Scientist: The target is cysteine proteinase A from Leishmania mexicana.

Target sequence: APSGVMSVDWRDKGAVTPVKNQGLCGSCWAFSAIGNIEGQWAASGHSLVSLSEQMLVSCDNIDEGCNGGLMDQAMNWIMQSHNGSVFTEASYPYTSGGGTRPPCHDEGEVGAKITGFLSLPHDEERIAEWVEKRGPVAVAVDATTWQLYFGGVVSLCLAWSLNHGVLIVGFNKNAKPPYWIVKNSWGSSWGEKGYIRLAMGSNQCMLKNYPVSATVESPHTPHVPTTTA

Starting minibinder: MKTPKQIAKEKGYPTLEALKKAYNSVKELNISDELAEKFKIVIDLQKQGDFSEKYKEAWEKLKETFNKVIVKN

Colleague: All the structures and binding changes here come from computational prediction, not from laboratory measurement.

Scientist: How would the binder mutations S25F, N67V and I70Q change engagement with the target?

Colleague: They greatly weaken predicted engagement. In the starting binder, S25 hydrogen-bonds to target W160, N67 hydrogen-bonds to the backbone of target L148, and I70 rests against target L156. The mutations remove two polar side chains and make a hydrophobic one polar. Any of these could hurt, but the variant has no reliable modelled pose to show which. The starting design remains the incumbent, the best so far.

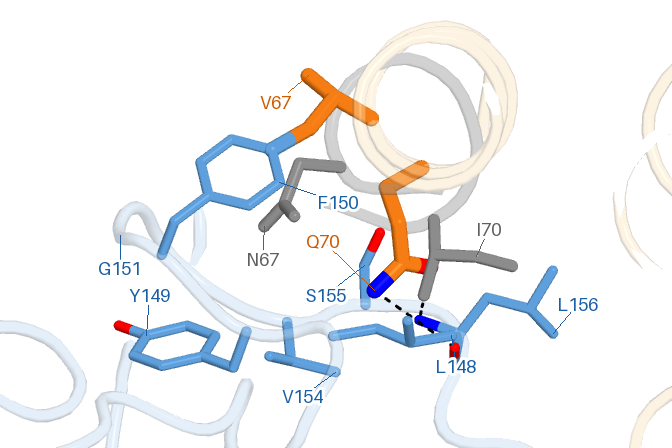
I70Q and N67V near target L148, F150 and L156, with old side chains gray, new ones orange and target residues blue. In every panel, a dashed line is a polar contact in that particular model; a bond that most other predictions lack is treated as absent in the text.

Scientist: What do K21M, F39L and V71D do to binding?

Colleague: They sharply weaken predicted binding and are dropped. Binder K21 originally lies against target W160, F39 against target L148, and V71 against target G152, V153 and V154. Burying a charged aspartate on that last stretch could be costly, but the new pose is too uncertain to single it out.

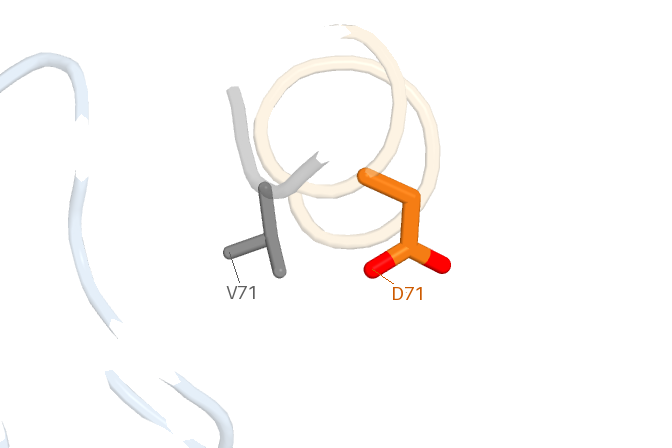
V71D, with the old binder laid onto the new pose and no target residue close enough to draw.

Scientist: Where do K9I, S25W and N73M fall: stronger binder, weaker binder or no change?

Colleague: A much weaker binder, by prediction, so the incumbent stays. Binder K9 and N73 only graze the target to begin with, whereas S25 hydrogen-bonds to target W160. Again no dependable pose emerges. Both rounds with a large aromatic at position 25 fare badly, which suggests limited room, though neither tests it alone.

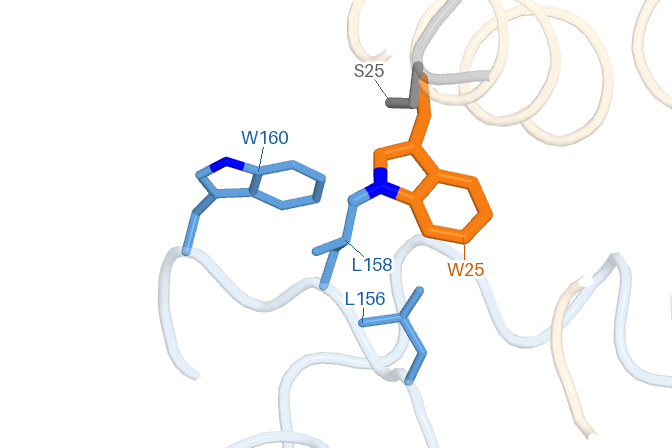
S25W near target L156, L158 and W160, with the old binder laid onto the new pose.

Scientist: Does F66L leave affinity intact?

Colleague: Yes, predicted affinity is about the same, and F66 stays. In the binder's fourth helix, the phenylalanine touches target T145 and L148, while leucine reaches only L148. Binder N67 loses its hydrogen bond to L148, but K9 gains one to the backbone of target L24, and binder E64 meets target F150. These shifts may offset one another.

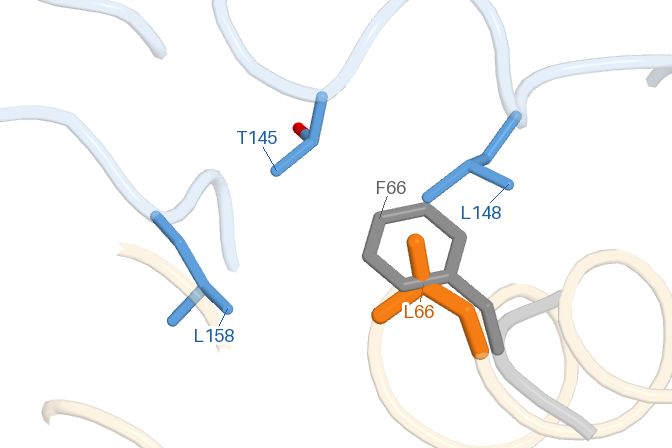
F66L beside target T145, L148 and L158.

Scientist: Would you expect I70M and K72V to loosen the binder's hold?

Colleague: No, they tighten the modelled hold, and both enter the incumbent. Methionine keeps isoleucine's contact with target L156 and extends to L158, while its backbone pairs with that of target S155 and L156. Binder V72 retains the backbone hydrogen bond to target V153 and adds contact with target P177. Binder S25 also meets L158. Broader hydrophobic coverage may help, but the credit belongs to the pair.

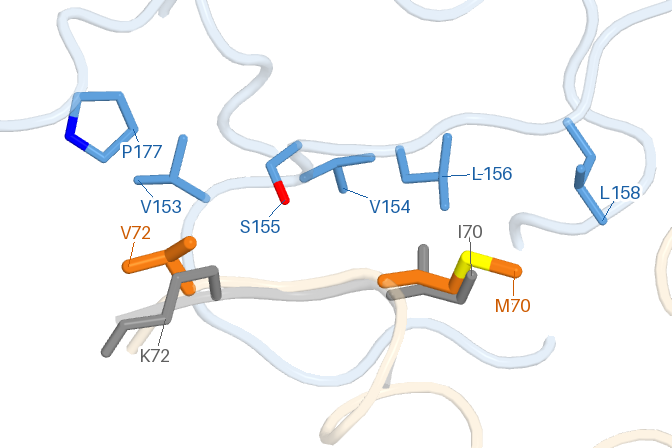
I70M and K72V along target V153, S155, L156, L158 and P177.

Scientist: Does N73Y leave the target bound more firmly than the incumbent does?

Colleague: No, far less firmly in the prediction, so N73 stays. This terminal asparagine just brushes target G151 and G152. Tyrosine lies against target G152, V153 and R197 and hydrogen-bonds to R197, while binder S25 loses target L158. The contacts do not explain so large a drop.

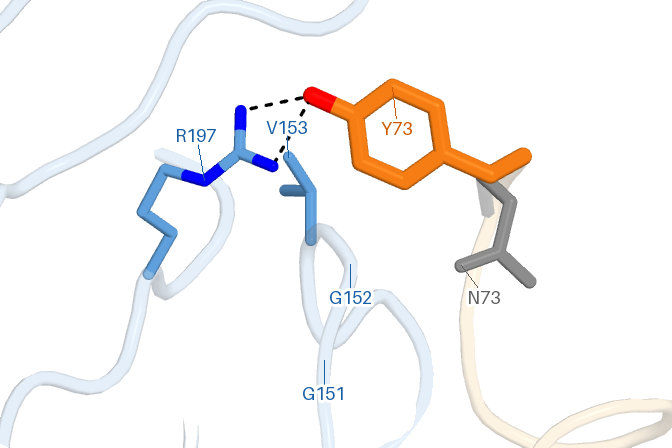
N73Y beside target G151, G152, V153 and R197.

Scientist: How would V71T change engagement?

Colleague: It greatly strengthens predicted engagement and is carried forward. Just past the binder's fourth helix, valine sits against target G152, V153 and V154. Threonine keeps these and adds target Y149, which binder N67 now touches too. It has nearly valine's branched shape, with a hydroxyl replacing a methyl. That polarity may suit the backbone groups of this target loop, although no new hydrogen bond appears.

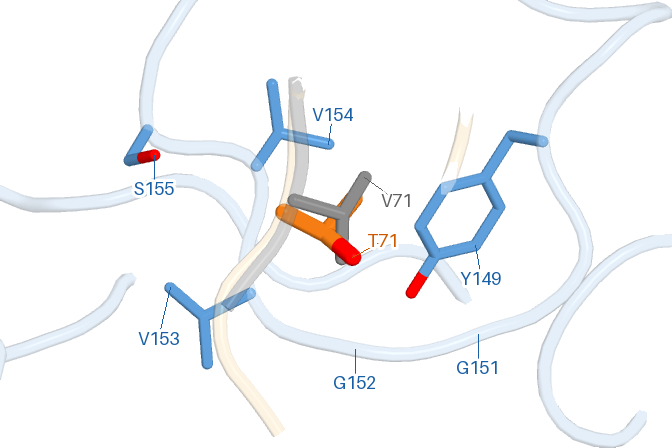
V71T against target Y149, G152, V153 and V154.

Scientist: What do K5E, E17D and F66Y do to binding?

Colleague: They weaken computed binding, and none is kept. Binder Y66 preserves the ring's contacts with target T145 and L148 and adds a hydrogen bond to T145. Positions 5 and 17, in the binder's first two helices, have no lasting target contact before or after. The interface doesn't account for the loss; altered charge or aspartate's poorer fit in a helix might.

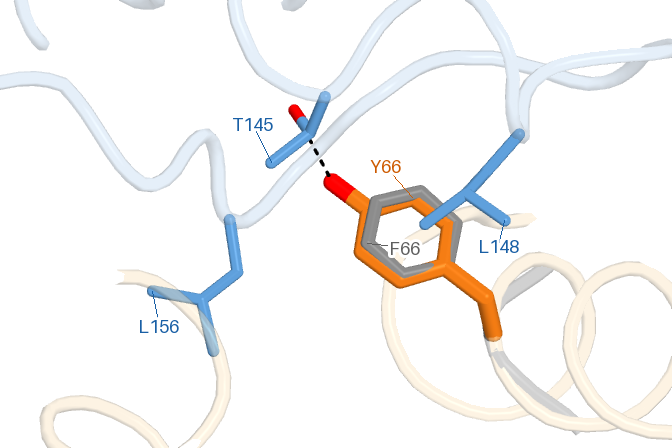
F66Y near target T145, L148 and L156.

Scientist: How would you sort I31W: stronger, weaker or unchanged?

Colleague: Much weaker, as modelled, so I31 stays. This binder loop residue touches target L156, and tryptophan reaches L158 as well. However, binder S25 loses target L158, K63 loses target F150, and N67 loses target Y149. The bulky ring may gain its contact by disturbing the fit elsewhere.

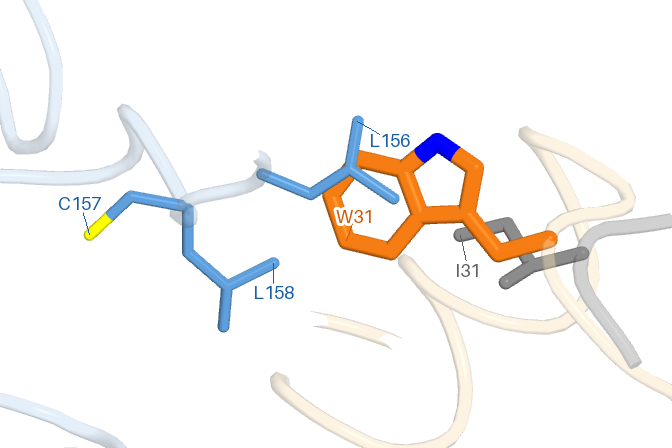
I31W beside target L156, C157 and L158.

Scientist: Do P14L, E60K and F66Y leave affinity as it is?

Colleague: No, predicted affinity rises, and all three join the incumbent. In a binder loop, P14 touches only target Q147, whereas leucine also covers the hydrophobic L148. Binder Y66 again hydrogen-bonds to target T145, and position 60 makes no stable contact either way. Since F66Y appears in both a losing and a winning round, its companions evidently matter. Leucine's extra packing is a plausible contributor, but it isn't tested alone.

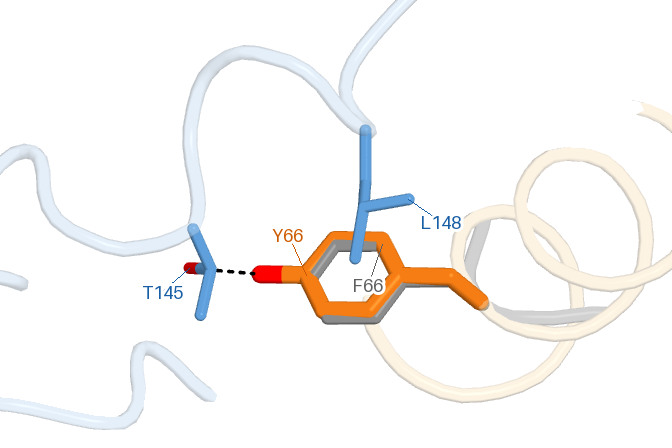
F66Y with target T145 and L148.

Scientist: Would W59Y and K63R loosen the hold?

Colleague: No, the expected hold is essentially unchanged, and neither is adopted. In the binder's fourth helix, W59 spans target Q147 and L148, while the smaller tyrosine keeps only L148. Arginine retains lysine's packing against target L148 and F150 and adds hydrogen bonds to the backbone of L148 and Y149. With small shifts elsewhere, gains and losses may cancel.

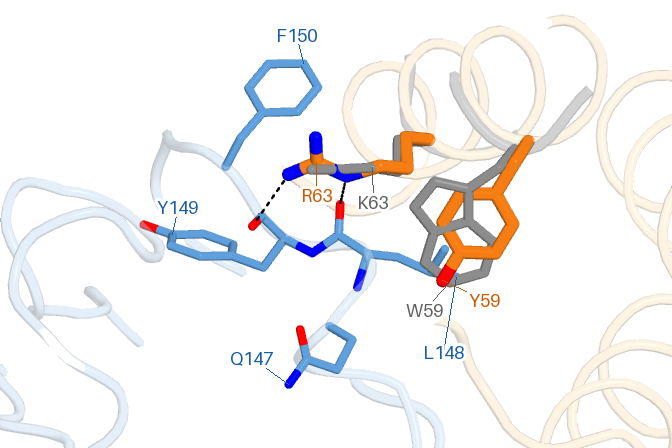
K63R and W59Y by target Q147, L148, Y149 and F150.

Scientist: I'm curious whether T3S, M70I and V72K hold the target more firmly than the incumbent.

Colleague: No, about as firmly by prediction, so the incumbent stands. Binder position 3 has no steady part in the interface. Isoleucine at 70 gives up target L158, and lysine at 72 trades target P177 for S155, but both keep their backbone pairing with the target. Restoring these starting residues costs little here, perhaps because that pairing survives.

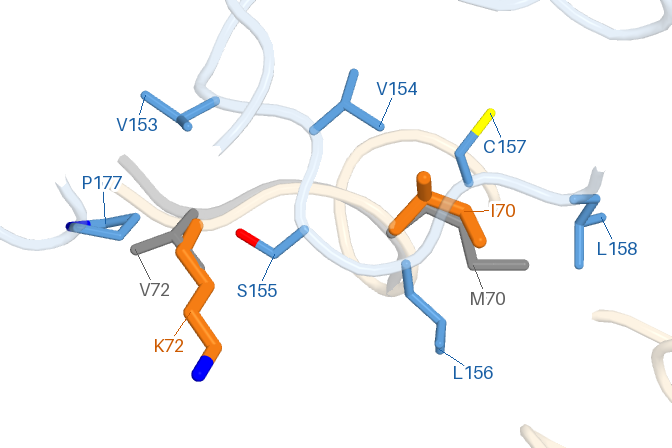
M70I and V72K along target V153, S155, L156, L158 and P177.

Scientist: How would V72K alone change engagement?

Colleague: Modelled engagement stays about level, and V72 remains. Lysine keeps both the backbone hydrogen bond to target V153 and the contact with target P177, though binder M70 loses a hydrogen bond to target S155. Position 72 seems to work mainly through its backbone.

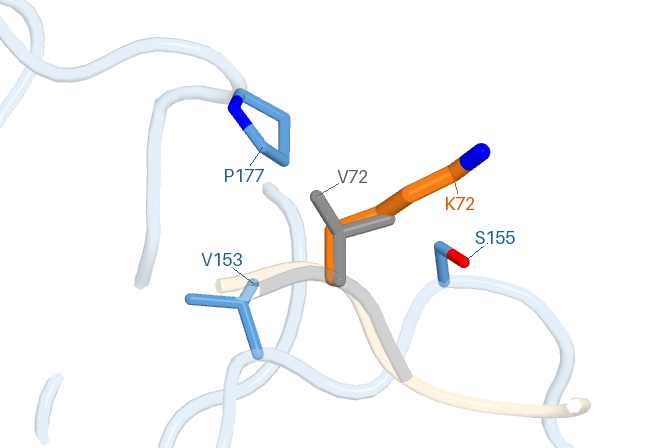
V72K near target V153, S155 and P177.

Scientist: What do K21Q and T71M do to binding?

Colleague: They weaken predicted binding severely and are discarded. Glutamine at binder position 21 still rests against target W160. Methionine at 71 keeps target Y149, V153 and V154 but loses G152, and binder N67 parts from Y149. A long side chain may fit poorly where threonine sits, though K21Q could share the blame.

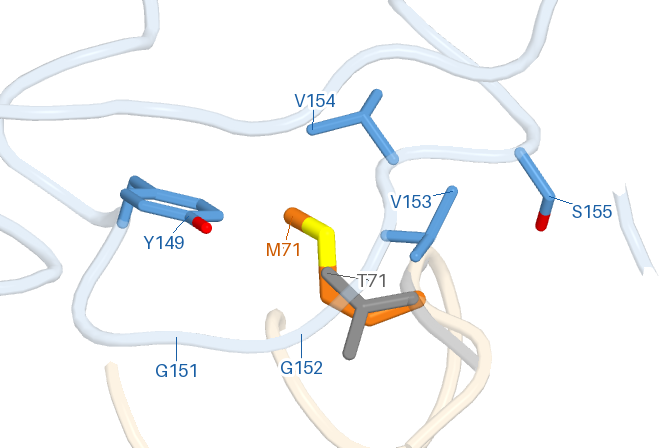
T71M among target Y149, G152, V153 and V154.

Scientist: Which bin takes E64L with N73L: stronger, weaker or no change?

Colleague: No change in computed binding, so neither is kept. Binder E64 only skims target F150. Leucine settles against that ring, but binder K63 loses it, so one contact may simply replace another. At the binder's terminus, L73 stays as marginal as asparagine, near target G151 and G152.

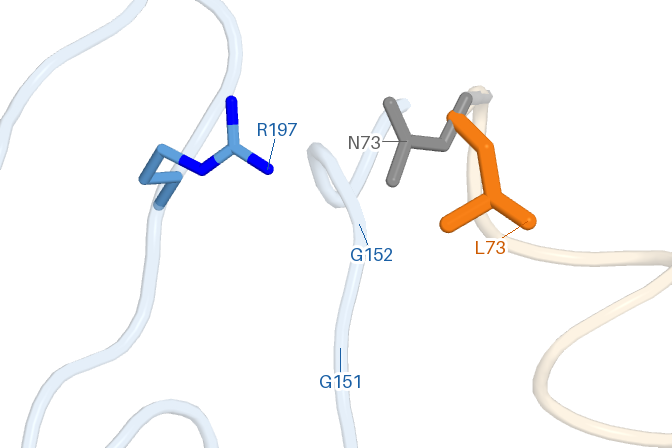
N73L near target G151, G152 and R197.

Scientist: Does N67I leave affinity intact?

Colleague: Yes, predicted affinity holds, and the incumbent keeps N67. The asparagine hydrogen-bonds to the backbone of target L148 and F150. Isoleucine cannot, but it preserves the packing against target Y149 and F150. A few contacts elsewhere also go, including binder T71 with Y149. Hydrophobic contact with these aromatic residues may compensate for the missing bonds.

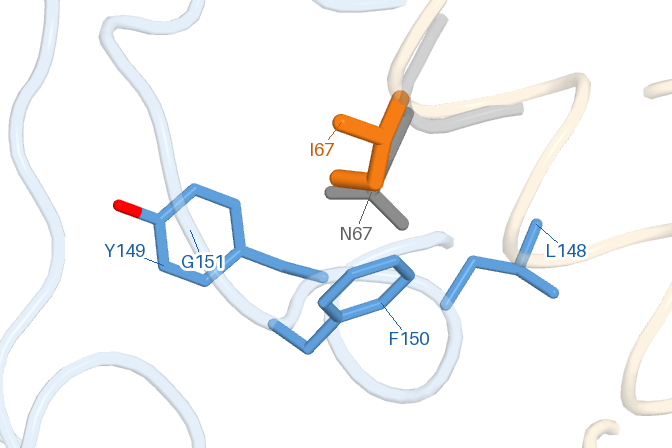
N67I beside target L148, Y149 and F150.

Scientist: Would you expect T71Y to loosen the hold?

Colleague: Yes, the modelled hold loosens greatly, so T71 stays. Tyrosine touches target Y149 and V154 but loses G152 and V153. Binder N67 also loses Y149, I31 loses target L156, and S25 loses its hydrogen bond to target W160. As a single mutation, this supports what the methionine round suggests: bulk at 71 probably disrupts the wider interface.

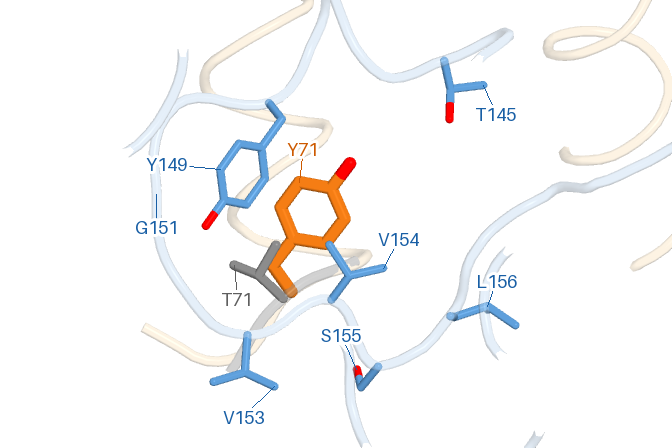
T71Y among target Y149, V153, V154 and L156.

Scientist: Do E64K and M70I leave the target more firmly bound than the incumbent does?

Colleague: No, about equally firmly in the prediction, and neither is retained. Binder position 64 hardly reaches target F150 with either charge. Isoleucine at 70 keeps the backbone hydrogen bonds and the contact with target L156 but loses L158, as does binder S25. New contacts, including binder Y66 with target Y149, may make up the difference.

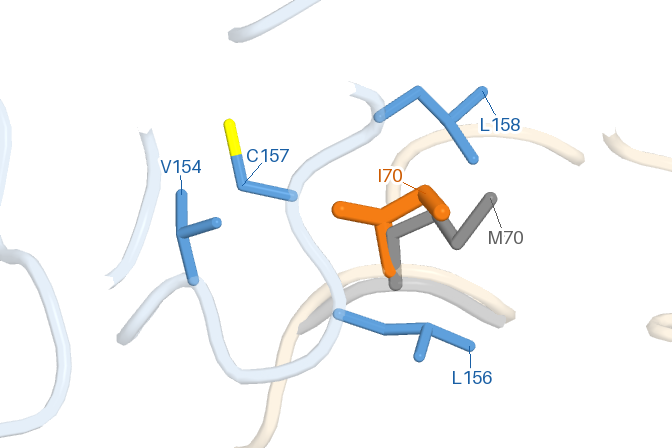
M70I near target V154, L156, C157 and L158.

Scientist: Which design is best overall?

Colleague: The one carrying P14L, E60K, F66Y, I70M, V71T and K72V. It is predicted to bind far better than the start, with a confidently modelled interface.

Final sequence: MKTPKQIAKEKGYLTLEALKKAYNSVKELNISDELAEKFKIVIDLQKQGDFSEKYKEAWKKLKETYNKVMTVN

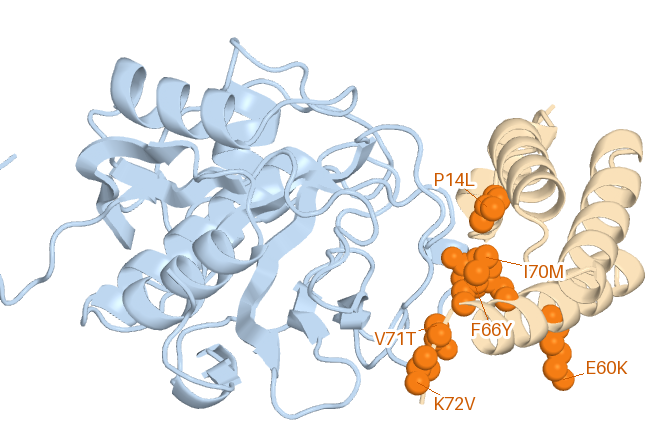
The final complex, with the target pale blue, the binder pale orange and side chains that differ from the start as orange spheres.

Scientist: So what does this target want from a binder?

Colleague: The predictions favor hydrophobic and aromatic side chains around target L148, supplied by binder L14, F39, W59, L62 and Y66, with Y66 also hydrogen-bonding to target T145. Binder K63 and N67 cover target F150, and isoleucine serves about as well at 67. They also favor backbone pairing from binder positions 70 and 72 to target V153, S155 and L156. In the improved design, methionine or isoleucine suits 70, and valine or lysine suits 72.

The clearest preference is for small, polar threonine at binder position 71, against target Y149 and G152 to V154. A small hydrogen-bonding residue at 25, beside target W160, also looks worth keeping, on weaker evidence. The predictions argue against large aromatics at binder positions 31, 71 and 73, even where they add local contacts. From combined mutations only, they also caution against aromatics at 25 and aspartate or methionine at 71.